Designing a minibinder for the ribonuclease P protein

The target is the protein component of ribonuclease P, a tRNA-processing enzyme, from Gammaproteobacteria. Its site combines hydrophobic residues from strands and a helical segment with several positively charged side chains.

Target sequence: MKQAFGKSLRLLCSRDFQTVFDDAPFRASHQLFLILSRPNQLPHPRLGLVIAKKHVSLAVQRNRIKRLVREQFRLQQQELAGLDVIVLSRKGVADLENAEFVAQFRQQLQRILKKARQREASSNADTAQTTARQA

The starting binder has 70 residues: SLKAIIDELMDEHTIFDAYTTWLEAEGKKNGIKDERFKEAIRIMFSAAKKMLDFIDELSKPNNILEELLN

Predicted starting complex, target first:
Amino acid sequence: MKQAFGKSLRLLCSRDFQTVFDDAPFRASHQLFLILSRPNQLPHPRLGLVIAKKHVSLAVQRNRIKRLVREQFRLQQQELAGLDVIVLSRKGVADLENAEFVAQFRQQLQRILKKARQREASSNADTAQTTARQA
Amino acid sequence: SLKAIIDELMDEHTIFDAYTTWLEAEGKKNGIKDERFKEAIRIMFSAAKKMLDFIDELSKPNNILEELLN
């Protein structure tokens, strides 16, 4: 549990950020934030955050939103395994109180997980079909 | 639908905006340097937002067209 949210759960390399910005097949859009995600082929998830000063002018509020996202990400890290995730702010995100933000963020994360599971199921079906043809 | 296309454009604007914010924080200010290009992109997304707001206004009772005719 000492590494529930440490360096291994952070999207540290600028190349990996760039990759998600360039190609994010799983997206969950909300009026106050956007979630981008893609497979990472690791046994754990990674989180990147872009909480812009032009959307959230007060540093204490930017840190509040970051903290809430990191906590939810840590709590769901087993389900999120294999995904790189970037959370993007929009104007007004800081107007949500903690409980409401958490509820809506969890909802959008579930949409990401659903899309990722559907893609994984399709990939497994393609593999089984290829194996059957070779037999 | 036109609304779905505009919503997708607003998502792309969010991604572009976050990407430029991230590049500046990484010290890579040369990524998107042409301020006229950045302004043109901002204007395009602002126009898309205004079109969405206009479509929404037309969906209301007593819209702008009805007010002008009365």

The binder's first helix lies against target F17, F21, L34, L36, V50 and L88, and forms salt bridges with target R27, K54 and R90. All structures and outcomes here are computed, and none has been checked by experiment. Each design mutates the reference, meaning the best binder so far.

Binder W22 rests against target S14, F17 and F21. Say we introduce W22N: is the prediction a gain, a loss or no real change in binding? A large gain, and this becomes the reference. N22 only grazes target F17, F21 and V50, and hydrogen bonds to target H55 and Q18 disappear, so the contacts do not explain the improvement.

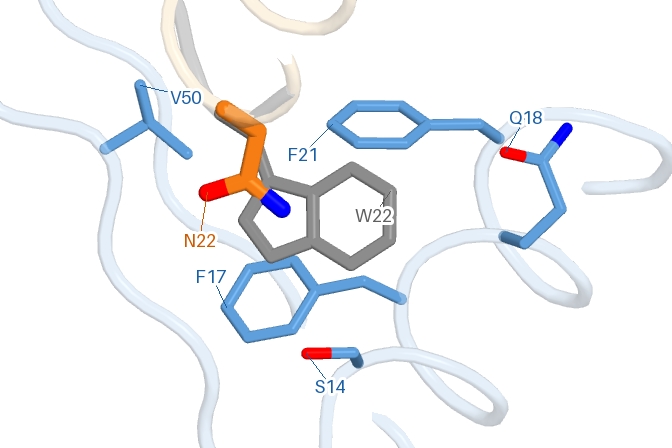
W22N is shown with the old side chain gray, the new one orange, and target S14, F17, Q18, F21 and V50 blue. Throughout, dashed lines are the polar contacts of just the one model drawn; the description keeps to bonds found in a majority of the models.

Binder D11 hydrogen-bonds to target S29, touches L34 and forms a salt bridge with R90. Would swapping the reference for D11P improve predicted binding? No, it is a major setback. No reliable pose emerges, probably because proline removes the carboxylate and strains the helix.

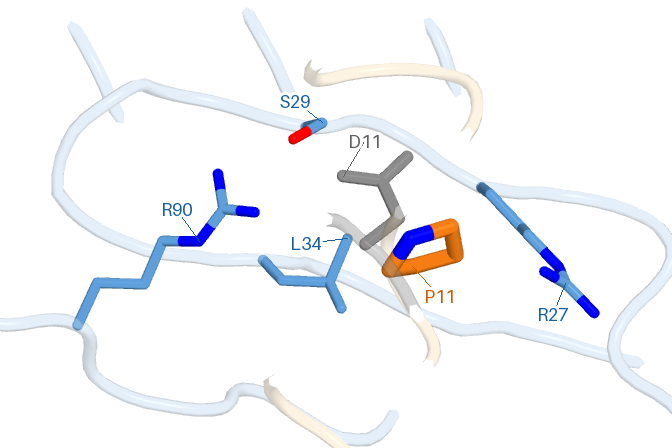
D11P is shown with target R27, S29, L34 and R90.

Binder E12 pairs with target R27, binder I15 sits on target L34 and L36, and binder N22 makes only light contact. Does E12W+I15W+N22Y leave modelled binding increased, decreased or unchanged? Greatly decreased. The pose shifts: W12 skims target R27, W15 leans on R27 and hydrogen-bonds to the target F21 backbone, and Y22 meets target F17 and F21. Binder D11 loses its original contacts. The added bulk may displace the helix, though no single mutation can be blamed.

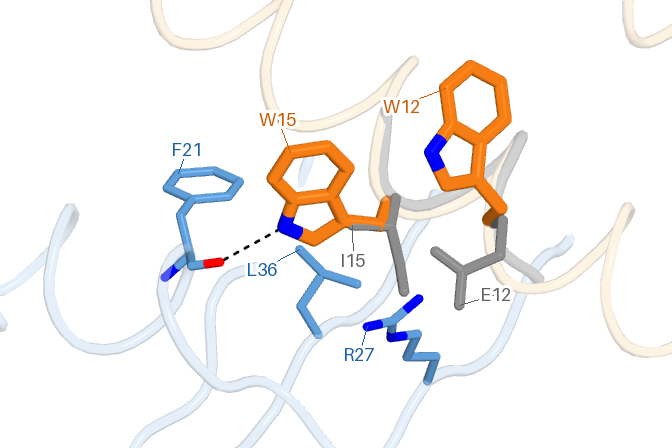
I15W and E12W appear with target F21, R27 and L36, with the old binder overlaid on the new pose.

Binder D17 lies against target K54 in a salt bridge. What is the call on D17Y: keep, cut or indifferent? Cut, as predicted binding is far worse. The binder adopts a different pose, with Y17 against target Q18 and F21 and hydrogen-bonded to target D22. The lost charge pair probably helps position the helix.

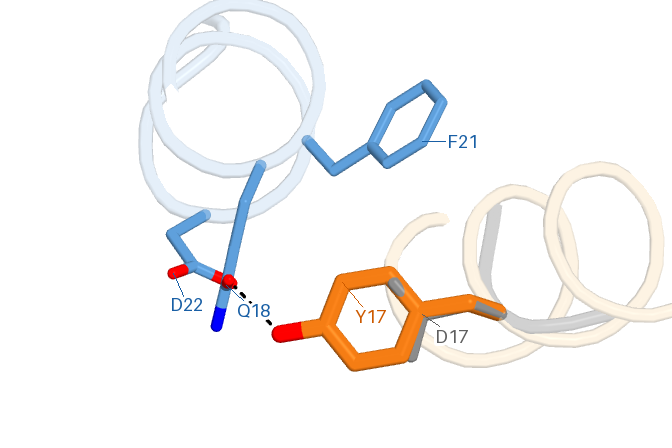
D17Y appears with target Q18, F21 and D22, with the old binder overlaid on the new pose.

Binder T14 nestles among target L34, L88 and R90 and hydrogen-bonds to R90. If we build in T14L, should we expect a gain, a loss or little change? A large predicted loss. The binder cannot be placed with confidence, perhaps because leucine is larger and lacks threonine's hydroxyl.

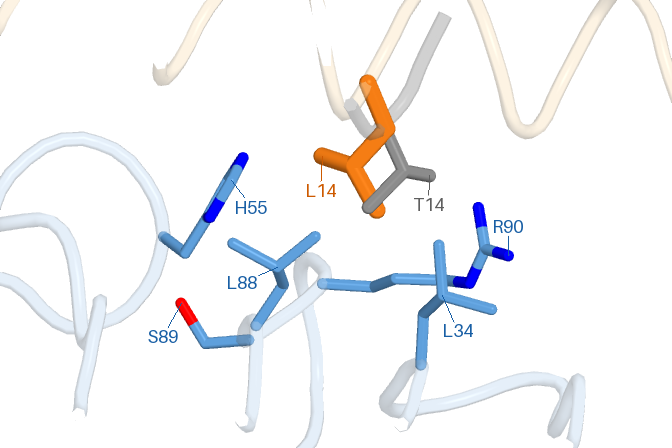
T14L is shown with target L34, H55, L88, S89 and R90.

Binder T14 and I15 share target L34, while binder N22 brushes target F17, F21 and V50. Would T14Y+I15D+N22W improve on the reference? No, computed binding falls sharply. There is no dependable pose. Putting aspartate against leucines is plausibly costly, but this design does not separate the three effects.

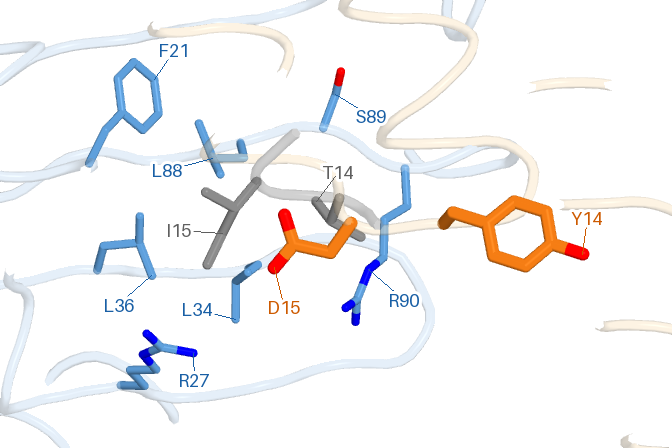
I15D and T14Y are overlaid on the earlier pose, with target F21, R27, L34, L36, L88, S89 and R90.

Binder A18 fits against target F21, V50 and L88. With A18G, is predicted binding increased, decreased or unchanged? Increased, and the reference now carries W22N+A18G. G18 scarcely reaches those residues, but binder N22 now settles against target F17. Removing the methyl group may let the helix sit closer, outweighing glycine's usual cost to helix stability.

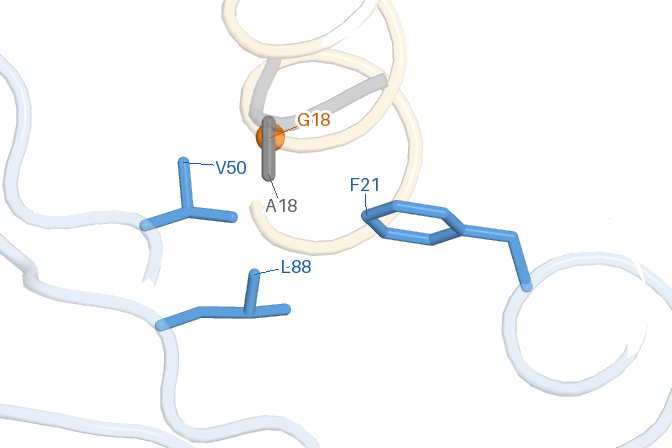
A18G is shown with target F21, V50 and L88.

Binder M10 hydrogen-bonds through its backbone to target R90. Keep, cut or indifferent for M10D? Cut, since modelled binding worsens greatly. No trustworthy pose results. A backbone bond does not explain a side-chain preference, though aspartate favors helices less than methionine and adds charge to an already acidic stretch.

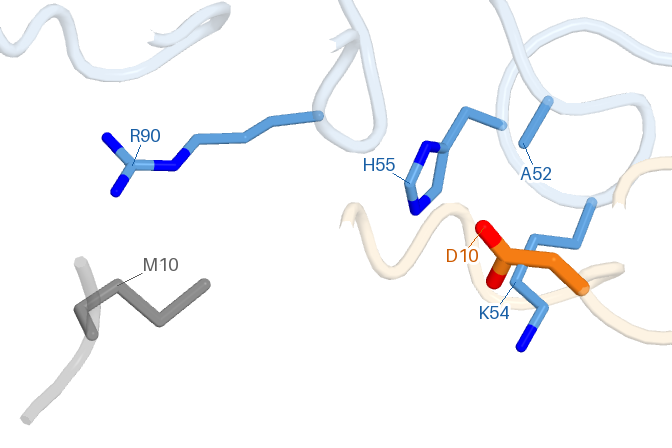
M10D is overlaid on the earlier pose, with target A52, K54, H55 and R90.

Binder M10 and T14 both bond to target R90, and binder E26 touches and hydrogen-bonds to target S14. Suppose we make M10W+T14V+E26S: gain, loss or no real change? A heavy loss in predicted binding. The pose is uncertain. Valine's missing hydroxyl and serine's shorter reach could both contribute, but neither is isolated.

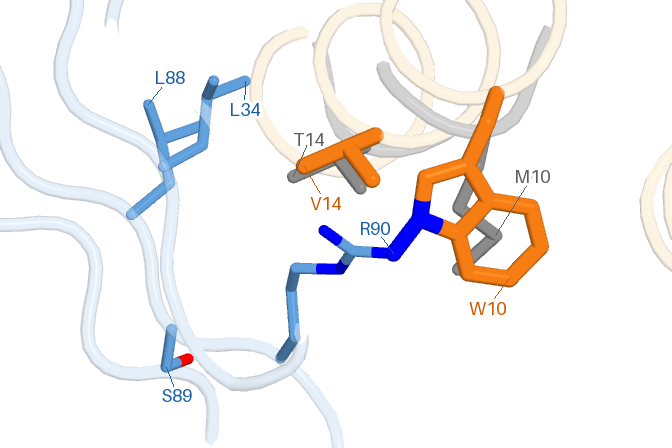
T14V and M10W are shown with target L34, L88, S89 and R90.

Binder E12 and D17 pair with target R27 and K54, and binder N22 contacts target F17 and F21. Would E12Y+D17P+N22H make a better binder? No, the prediction is a severe setback. No convincing placement emerges, plausibly because two salt bridges are removed just as a proline enters the helix.

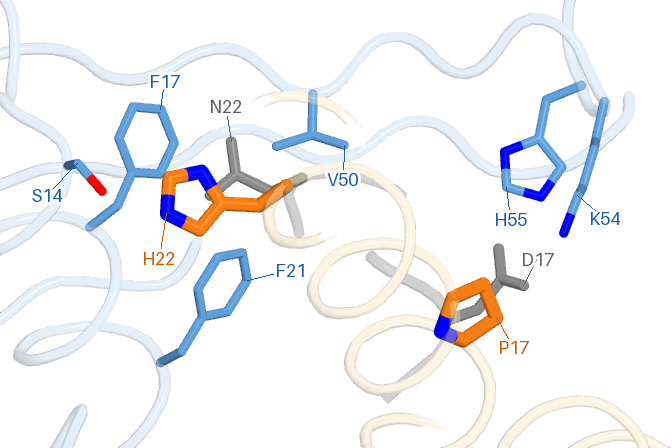
N22H and D17P are shown with target S14, F17, F21, V50, K54 and H55.

Binder A48, in the second helix, has no consistent target contact. Does A48L increase, decrease or preserve computed binding? It decreases it greatly. The binder has no reliable pose, and interface contacts offer no explanation. Leucine might disturb how the binder's own helices fit together.

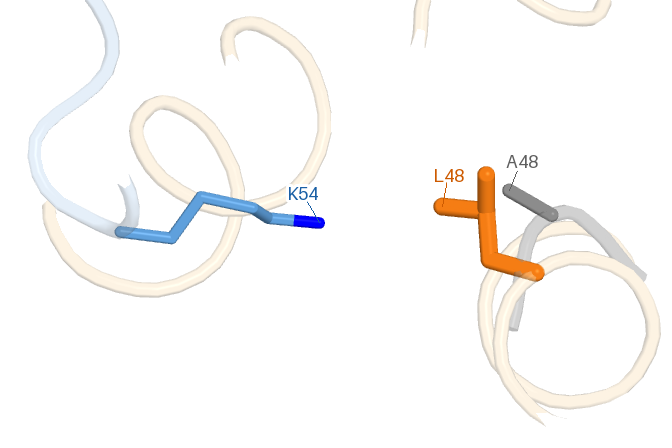
A48L is overlaid on the earlier pose, with target K54.

Binder T14 still contacts target L34, L88 and R90. What is the call on T14Y alone: keep, cut or indifferent? Cut, because predicted binding worsens. Y14 lies against target H55 and R90, without threonine's hydrogen bond, and binder M10 and E26 lose their bonds to target R90 and S14. The ring seems too large for threonine's niche.

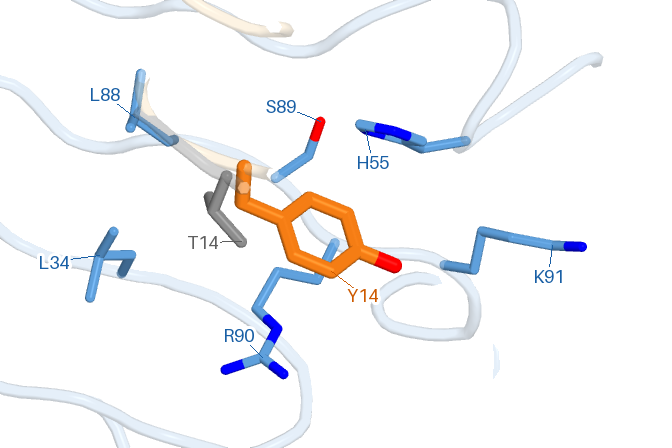
T14Y is shown with target L34, H55, L88, S89, R90 and K91.

Say T14I replaces that same binder threonine, with its hydrogen bond to target R90. Gain, loss or no real change? A large computed loss. I14 still touches target L34, L88 and R90, but the hydrogen bonds to R90 from binder positions 14 and 10 are gone. This suggests that hydrophobic contact cannot stand in for the hydroxyl.

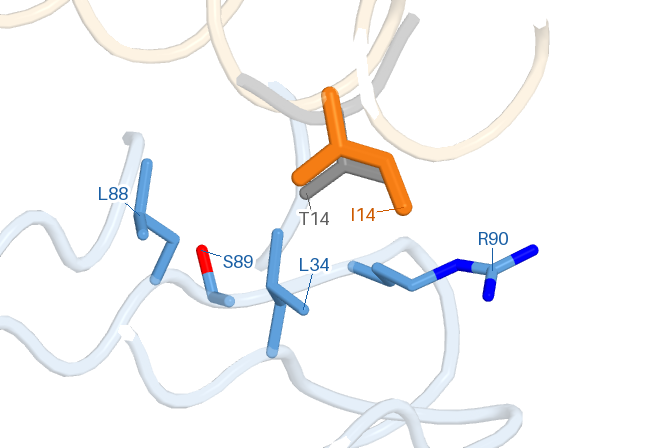
T14I is shown with target L34, L88, S89 and R90.

Binder N22 rests on target F17 and F21. Would trading the reference for N22E improve predicted binding? No, it is a setback. E22 keeps both contacts and adds target V50, but a charge probably sits poorly on this nonpolar patch.

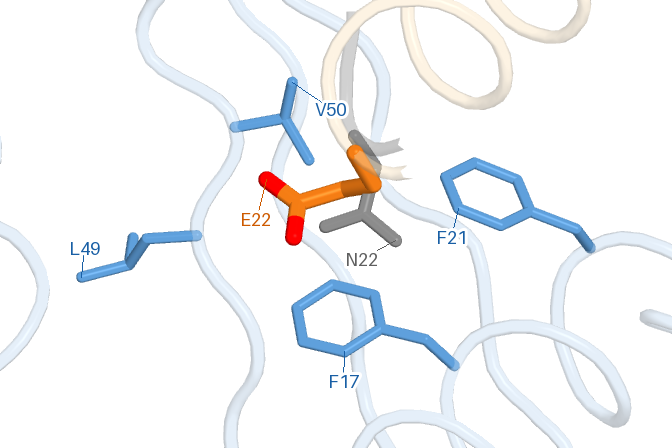
N22E is shown with target F17, F21, L49 and V50.

Binder M10 offers its backbone hydrogen bond to target R90. Is modelled binding increased, decreased or unchanged by M10W alone? About unchanged, so the reference keeps methionine. W10 lies against target Q31 and R90, which may offset the missing backbone bond. The loss with M10W+T14V+E26S therefore likely involves its other mutations.

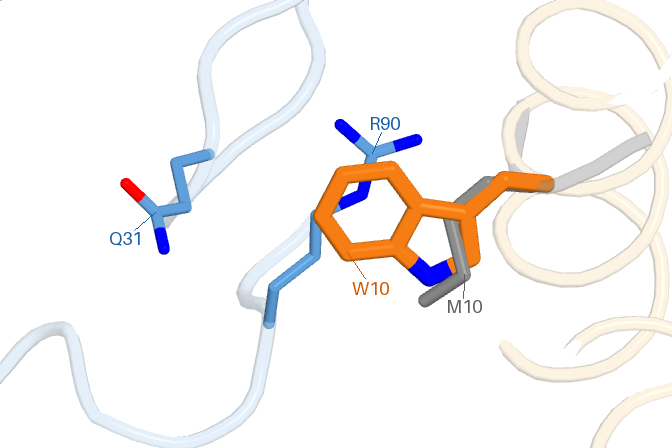
M10W is shown with target Q31 and R90.

Binder N22 touches target F17 and F21, while binder S59 and P61, in the second helix, make no lasting target contact. Keep, cut or indifferent for N22W+S59T+P61A? Keep, as predicted binding improves, making this the reference. W22 spreads across target S14, F17, Q18 and F21, while T59 and A61 stay out of the interface. Removing this tryptophan helps in the starting binder, so its value may depend on its surroundings. G18 might give it room, or replacing proline might steady the second helix, but no mutation can be credited alone.

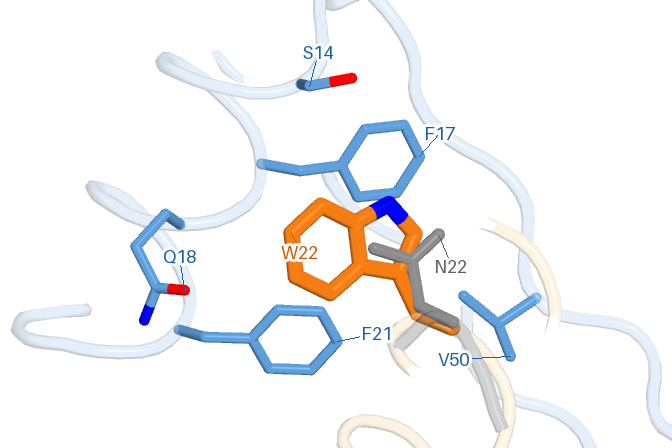
N22W is shown with target S14, F17, Q18, F21 and V50.

Which design is best overall? It is the starting binder with A18G+S59T+P61A, position 22 having returned to tryptophan. Its interface is modelled with confidence, and its predicted binding is far better than at the start.

Final sequence: SLKAIIDELMDEHTIFDGYTTWLEAEGKKNGIKDERFKEAIRIMFSAAKKMLDFIDELTKANNILEELLN

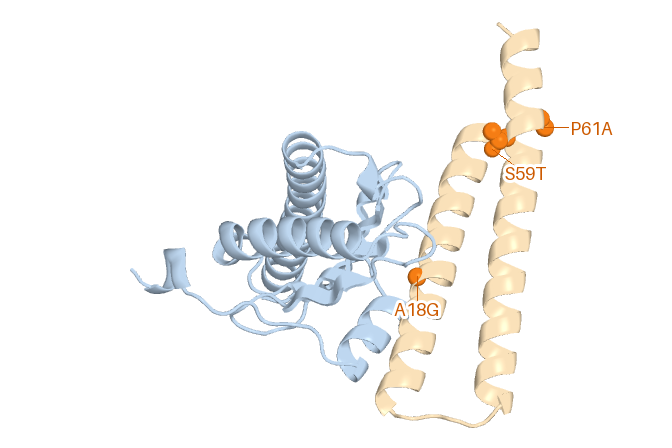
The final complex shows the target in pale blue and the binder in pale orange, with side chains that differ from the start as orange spheres.

What does this target want from a binder? The predictions favor a helix whose acidic D11, E12 and D17 meet target R90, R27 and K54, respectively. They favor threonine at binder position 14, small enough to fit against target L34 and L88 while hydrogen-bonding to R90. Hydrophobic binder I15 covers target L34 and L36, and glycine is preferred to alanine at 18. Binder position 22 takes asparagine or tryptophan depending on context, and position 10 accepts methionine or tryptophan. Binder Y19, T21, E26 and F45 also make contacts, though none is tested alone.

The predictions disfavor proline in the contact helix, loss of the salt bridges, larger or purely hydrophobic replacements for binder T14, acidic residues at binder positions 10 and 22, and leucine in place of binder A48.